User: What is the target, and where does the binder sit on it?

Reply: It is a STAS domain-containing protein from an unclassified Rhodococcus. The binder, a nanobody, covers a patch of helices and adjoining loops. All structures and binding changes here are computational predictions, not measurements.

User: Here are the sequences, numbered sequentially rather than by an antibody scheme.

Target: MTSHTPSTDQLPISFTIDAPVTGSPTLTVHGDVDLVTAFEFETALRHRLAVSALVLDLGGVEFFSSAGVTAIENALAESPHAIDSVIAPSMRVRRTLGVLELDRLVPITVGE

Starting nanobody: EVQLVESGGGLVQAGGSLRLSCVASGITINGYLMAWYRQPPGNERDWVATISPRGTKYADSVKGRFTVSRDNAKNTLYLQMNSLEPEDTATYYCWDYFRKIWGQGTLVTVSS

A model of the two together, with the target as the first chain:
């Protein structure tokens, strides 16, 4: 089939933001964080960290590679604002983040 | 309690060098993302340099002139500043991204 119903909506990674009246906003990541998506992930972090601290919710993430850790480190390096915590969607993801040593860069909690 | 204390600032002529120290107490800095920032008189804090186990990064304005390093035995972060310019005049702070603490600052004045 040469037609192509275009897959209308699928970005490999996307983000939602919930900005409460008080406290830090939550940036929720949808999709996997890998070498293909790391640049867009880093860019989103830089934009939000330029304005305020944030909570990073990995609730829509199944796979998180070392490229994601590098993206977080790069985004933090130039910002006076911090990531207050990273929310892992499961203990399995939390364990993966620990192997990658993300827990030395930011606090991690489990949202299950 | 937990503190970061900077020292080594002072008055220096343009073209000179200084080494700043940031001594941590109550925490270890080894293995964590740490940074130097500076606040020129009457301005906001600007990022200068960052160090972690994965490497170092520098603001374009200081690259090639400044070097960040650490000494695990002394629990101390350093900033070696060479070829100083009047525009480097600022209060210099160390920052711990994970614990979200600033040092109290050390003043560097570079005269023409």
């Amino acid at each position: 089939m040469t037609s192509h119903t275009p897959s209308t909506d699928q970005l490999p990674i996307s983000f939602t933001i919930d900005a409460p009246v008080t406290g830090s906003p939550t940036l929720t990541v949808h999709g996997d964080v890998d070498l293909v998506t790391a640049f867009e992930f880093e860019t989103a972090l830089r934009h939000r960290l330029a304005v305020s601290a944030l909570v990073l919710d990995l609730g829509g993430v199944e796979f998180f590679s070392s490229a994601g850790v590098t993206a977080i480190e790069n985004a933090l390096a130039e910002s006076p604002h911090a990531i207050d915590s990273v929310i892992a969607p499961s203990m399995r993801v939390r364990r993966t983040l620990g192997v990658l040593e993300l827990d030395r860069l930011v606090p991690i909690t489990v949202g299950e | 309690e937990v503190q970061l204390v900077e020292s080594g600032g002072g008055l220096v002529q343009a073209g000179g060098s200084l080494r700043l120290s940031c001594v941590a107490s109550g925490i270890t800095i080894n293995g964590y993302l740490m940074a130097w920032y500076r606040q020129p008189p009457g301005n906001e804090r600007d990022w200068v340099a960052t160090i972690s186990p994965r490497g170092t990064k520098y603001a374009d304005s200081v690259k090639g002139r400044f070097t960040v390093s650490r000494d695990n035995a002394k629990n101390t972060l350093y900033l070696q500043m060479n070829s100083l310019e009047p525009e480097d005049t600022a209060t210099y702070y160390c920052w711990d991204y994970f614990r979200k603490i600033w040092g109290q600052g050390t003043l560097v004045t570079v005269s023409s």

In the nanobody, R54 forms a salt bridge with target E73, Y97 hydrogen-bonds to the backbone of target L76 and A77, and F98 lies against target R104 through P107. What do R54Y, Y97R and F98N do?

Reply: The modelled interface deteriorates sharply, leaving no reliable pose. Losing a charge pair and two aromatic contacts together probably costs too much. The starting design remains the current lead.

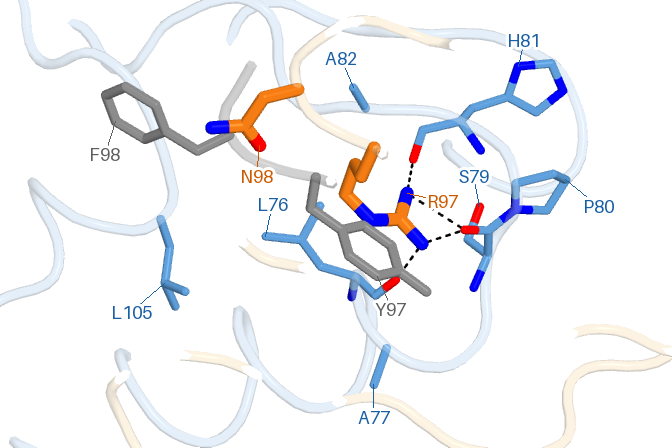
Y97R and F98N near target L76, A77 and L105, with old side chains gray, new ones orange and target residues blue. Throughout, dashed lines are the polar contacts of just the one model drawn; some don't hold up in repeat predictions, and the text doesn't count them.

User: Binder K57 sits near the like-charged target R46, and binder K100 touches target A82. What about K57Y with K100A?

Reply: The pair is predicted to be very damaging, and no convincing complex emerges. Removing a repulsion might be expected to help, so the old contacts do not explain this.

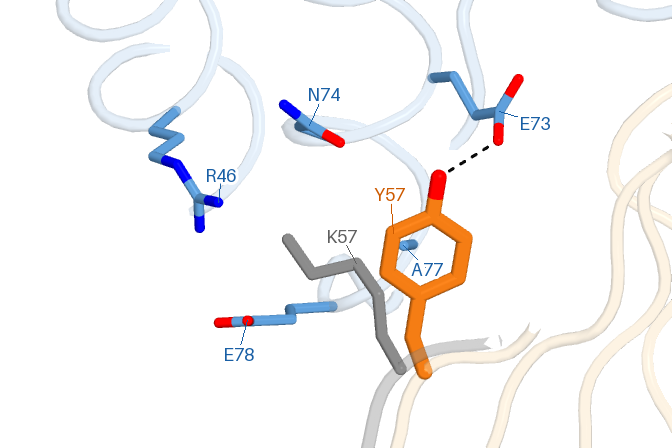
K57Y beside target R46, N74 and A77.

User: Next come Y32E, L33N and K100M. Binder Y32 rests on target R104, L33 on target E73, L76 and L105, and K100 on target A82.

Reply: The modelled interaction gets much weaker, with no dependable placement. A polar asparagine plausibly suits the target's leucines poorly, though the other substitutions may contribute.

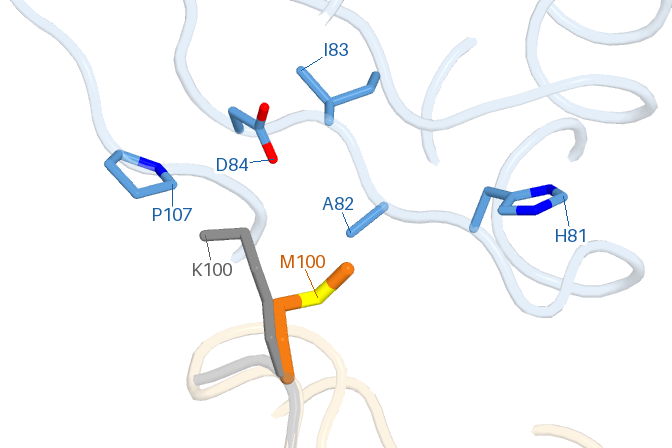
K100M overlaid on the earlier pose, near target A82 and D84.

User: Binder G31 only grazes target R104, while R54 pairs with target E73. How do G31E and R54Y fare?

Reply: They are computed to be highly unfavorable, and the binding mode becomes uncertain. Tyrosine cannot replace the salt bridge, a likely cost shared with the earlier R54Y design.

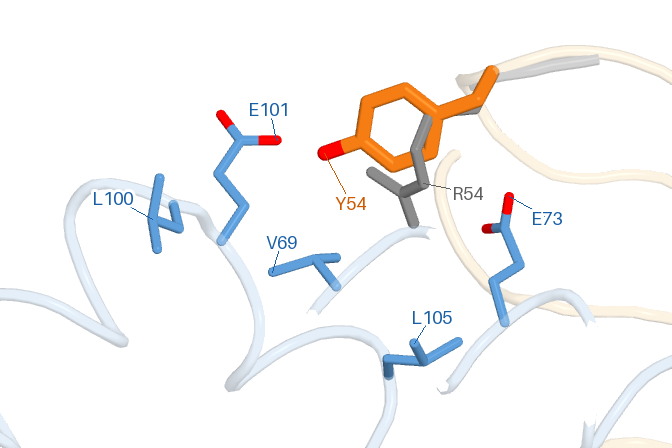
R54Y overlaid on the earlier pose, near target V69 and E73.

User: What about S52T and Y97H? Binder S52 hydrogen-bonds to target E73, and Y97 to the backbone of target L76 and A77.

Reply: This design is predicted to bind more tightly and becomes the current lead. T52 keeps the hydrogen bond and adds packing against target E73, presumably through its extra methyl group. H97 bonds to the backbone of target L76 and S79, which the smaller ring may reach more comfortably. Binder K100 gains a salt bridge with target D84, while L33 and Y37 lose some packing. Neither substitution can be credited alone.

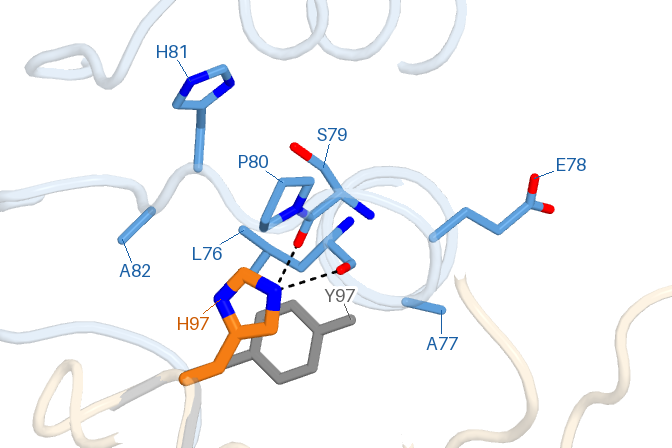
Y97H beside target L76, A77 and S79.

User: The backbone of binder N30 hydrogen-bonds to target R104, which G31 skims, and P53 hardly reaches target E73 and L105. What happens with N30D, G31N and P53Y?

Reply: They are predicted to be tolerated, with essentially no net change, and are not carried forward. Y53 bonds to the backbone of target L100 and lies against target E101, R104 and L105. However, D30 and N31 only brush target R104, and binder F98 loses contact with it, so gains and losses may cancel.

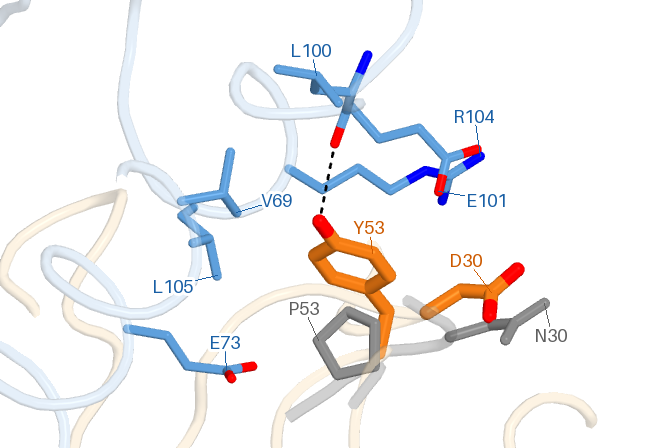
P53Y and N30D near target L100, E101, R104 and L105.

User: Consider G31R, L33K and F98I. Binder G31 is at the fringe of target R104, L33 contacts target L76 and L105, and F98 covers target R104 through P107.

Reply: Predicted binding is far weaker, with no trustworthy pose. Placing lysine against leucines and adding positive charge near target R104 are both plausible causes.

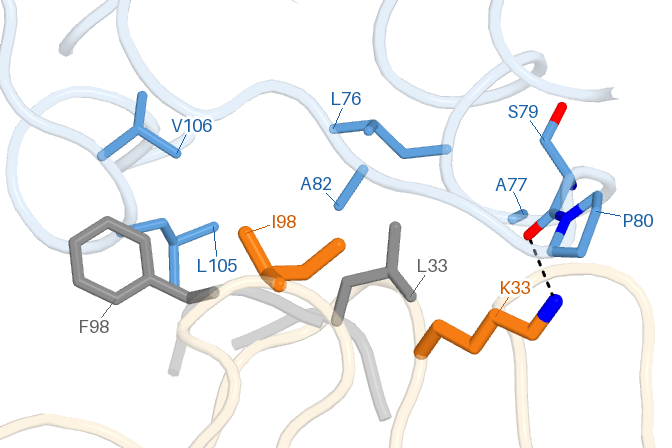
F98I and L33K near target L76, L105 and V106.

User: And G31F, Y32I and K100Y? Binder Y32 leans on target R104, G31 scarcely does, and K100 touches target A82 and pairs with target D84.

Reply: The modelled interaction gets weaker, so the current lead stays. F31 now contacts target R104, but I32 nearly loses it and binder N30 no longer bonds to it. Y100 meets target A53 and A82, without the salt bridge. The new packing apparently does not repay these losses.

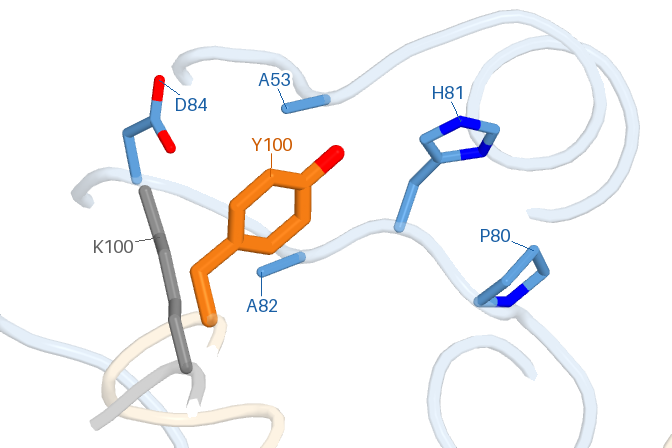
K100Y near target A53, A82 and D84.

User: Binder Y32 contacts target R104, T50 bonds to the backbone of target A77, and H97 to that of target L76 and S79. What do Y32H, T50I and H97Y give?

Reply: A large deterioration of the modelled interface, and no credible pose. The starting design accommodates Y97, so suspicion falls more on the others, particularly I50, which lacks threonine's hydrogen-bonding hydroxyl.

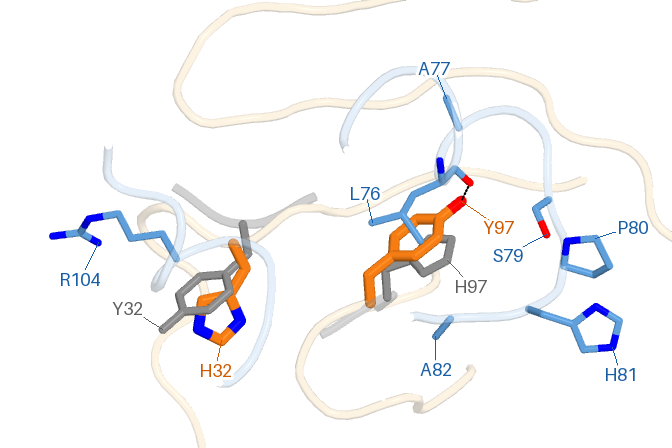
H97Y and Y32H near target L76, S79 and R104.

User: Now G31S, L33I and K57E. Binder G31 grazes target R104, and L33 touches target L76 and L105. In the current lead, K57 hydrogen-bonds to target N74 and rests on target A77.

Reply: The combination is computed to be strongly unfavorable, and the nanobody cannot be placed reliably. Reversing the charge at binder position 57 may disrupt those contacts and bring an acid near target E73 and E78.

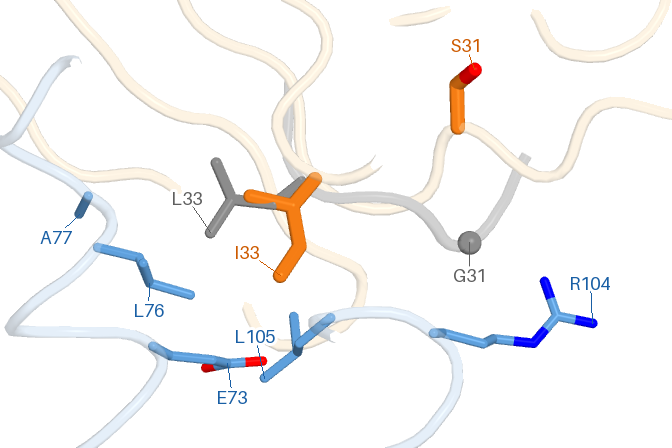
L33I and G31S overlaid on the earlier pose, near target L76, R104 and L105.

User: What about L33I, P53Y and W95F? Binder L33 meets target L76 and L105, P53 has little contact with target E73 and L105, and W95 just skims target S79 and P80.

Reply: The modelled interface improves, making this the current lead. Y53 bonds to the backbone of target L100 and E101 and lies along target E101, R104 and L105. F95 settles on target P80, I33 retains target L105, and binder H97 adds a bond to the backbone of target H81. Tyrosine seems to fill unused space, but its earlier appearance brings no net gain, so its partners probably matter. Evidently L33I is acceptable in this setting.

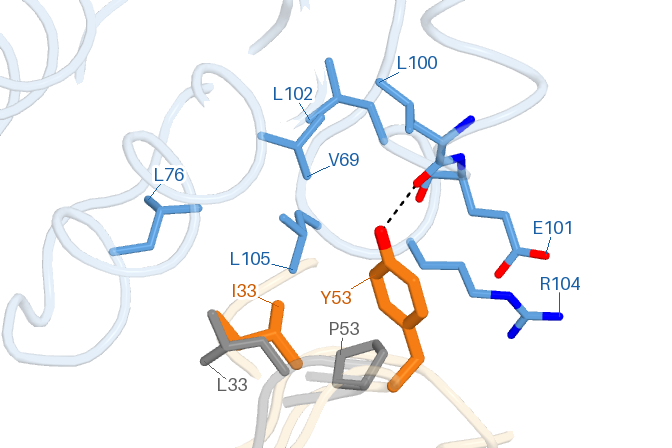
P53Y and L33I near target L100, E101, R104 and L105.

User: Binder T50 bonds to target A77, Y53 to target L100 and E101, and F98 spans target R104 through P107. How do T50Y, Y53D and F98H do?

Reply: They are predicted to be severely damaging, leaving the pose unresolved. Y50 may crowd target A77, while D53 would put negative charge near target E73 and E101.

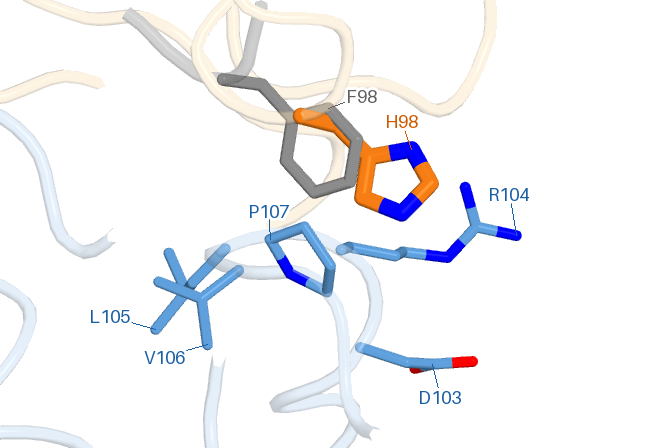
F98H beside target D103 through P107.

User: Next are T52G, Y53P and F98R. Binder T52 bonds to target E73, Y53 lies along target E101, R104 and L105, and F98 covers target R104 through P107.

Reply: This design is predicted to bind more weakly and is set aside. G52 loses the hydrogen bond, and P53 touches only target E73 and L105. R98 preserves phenylalanine's contacts, probably through its long aliphatic stem, and bonds to the backbone of target D103. The cost therefore seems to lie in the CDR2 substitutions.

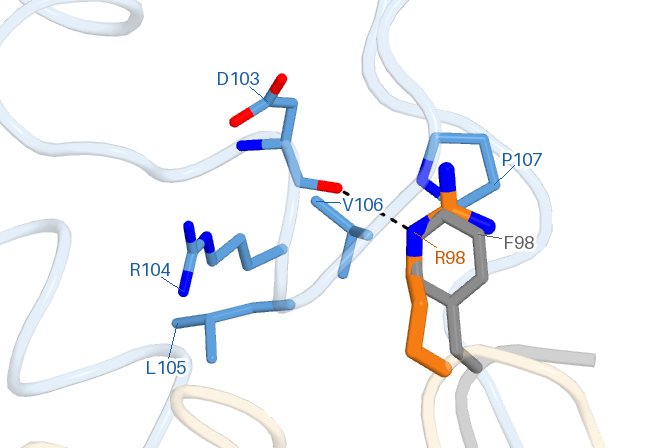
F98R beside target D103 through P107.

User: What of R54W, H97M and F98D? Binder R54 engages target V69, T70 and E73, H97 bonds to the backbone of target L76, S79 and H81, and F98 rests on target R104 through P107.

Reply: The modelled interaction gets far weaker, without a believable pose. The salt bridge and histidine's hydrogen bonds cannot persist, and aspartate likely suits the hydrophobic patch poorly.

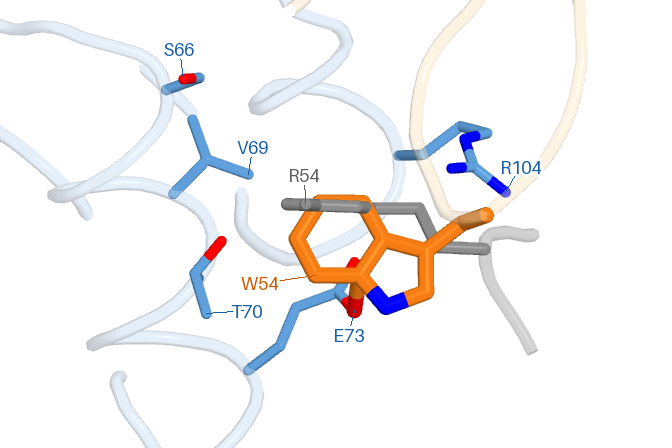
R54W near target V69, T70 and E73.

User: Binder N30 bonds through its backbone to target R104, F98 covers target R104 through P107, and K100 touches target A82 and pairs with target D84. What about N30D, F98I and K100P?

Reply: These are predicted to be advantageous and give the new current lead. D30 keeps the backbone bond, I98 contacts target L105 and V106, and P100 stays on target A82. Binder I33 gains a backbone-to-backbone bond with target R104. The salt bridge disappears, as do bonds to target H81 and E101, so the contacts explain the gain only partly. Proline may stiffen CDR3, and aspartate may complement the nearby target arginine.

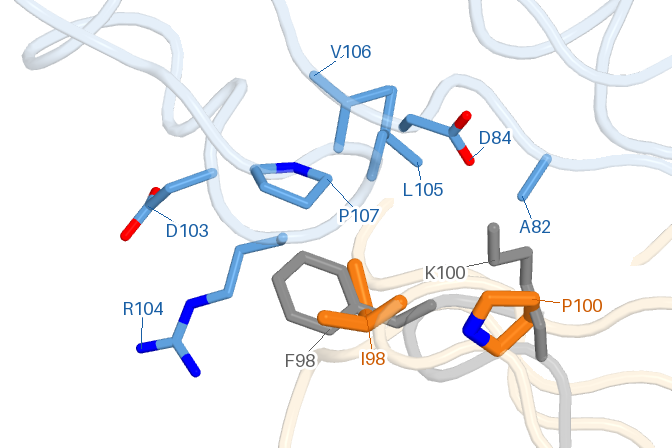
F98I and K100P near target A82, D84, L105 and V106.

User: And H97M, I98T and P100V? Binder H97 bonds to target L76 and S79, I98 contacts target L105 and V106, and P100 touches target A82.

Reply: The modelled interface deteriorates greatly, and no pose is well supported. Methionine again cannot make histidine's hydrogen bonds, and threonine offers less hydrophobic surface, so either could be responsible.

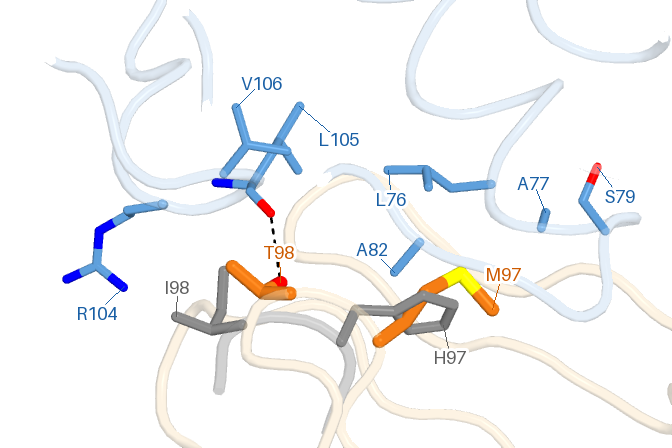
I98T and H97M near target L76, S79, L105 and V106.

User: Binder T52 bonds to target E73, Y53 to target L100, and K57 to target N74. What do T52Y, Y53P and K57E do?

Reply: They are computed to be very unfavorable, with no reliable complex. Earlier designs hold a pose with P53, which points toward the bulk of Y52 or the charge reversal at binder position 57.

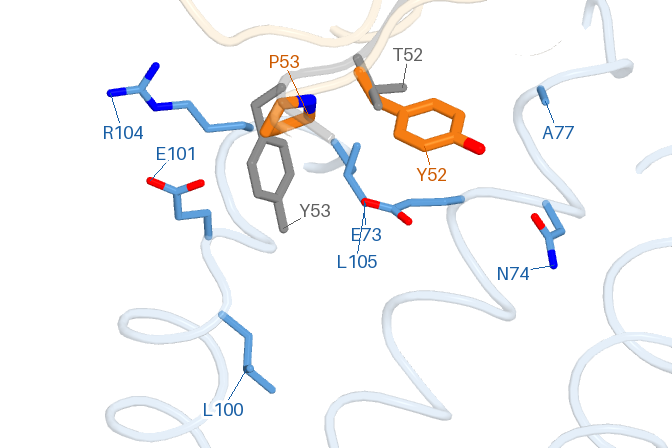
Y53P and T52Y near target E73, L100 and L105.

User: Which design is best overall?

Reply: The current lead, carrying N30D, L33I, S52T, P53Y, W95F, Y97H, F98I and K100P. It is predicted to bind far more tightly than the start, with a confidently modelled interface.

Final nanobody: EVQLVESGGGLVQAGGSLRLSCVASGITIDGYIMAWYRQPPGNERDWVATITYRGTKYADSVKGRFTVSRDNAKNTLYLQMNSLEPEDTATYYCFDHIRPIWGQGTLVTVSS

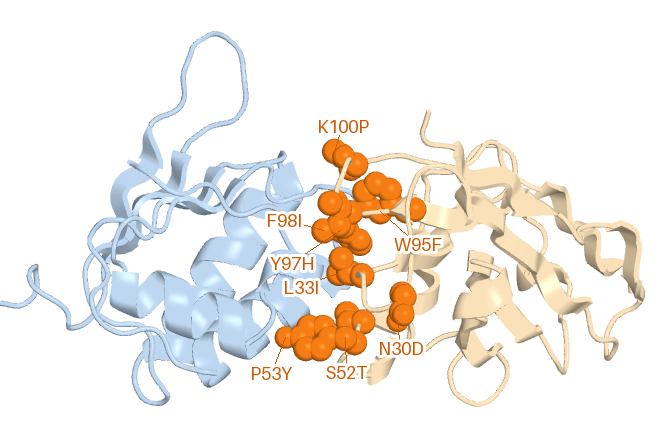
The final complex, with the target pale blue, the binder pale orange and side chains that differ from the start as orange spheres.

User: So what does this target want from a binder?

Reply: The predictions favor polar partners for target T70, E73 and N74, supplied by binder T52, R54 and K57. They favor hydrogen bonds to the backbone from target L76 to S79, made by binder Y37, W47, T50 and H97, with F95 against target P80.

Around target R104, L105 and V106, they favor hydrophobic side chains at binder positions 33 and 98, tyrosines at 32 and 53, and backbone bonds from 30 and 33. Proline suits binder position 100, beside target A82.

They disfavor designs that replace binder R54 or K57, enlarge T50, remove the hydroxyl at 52 or add a ring there, or put methionine at 97, polar residues at 33 or short polar ones at 98. Because substitutions always come in groups here, each of these preferences is an inference.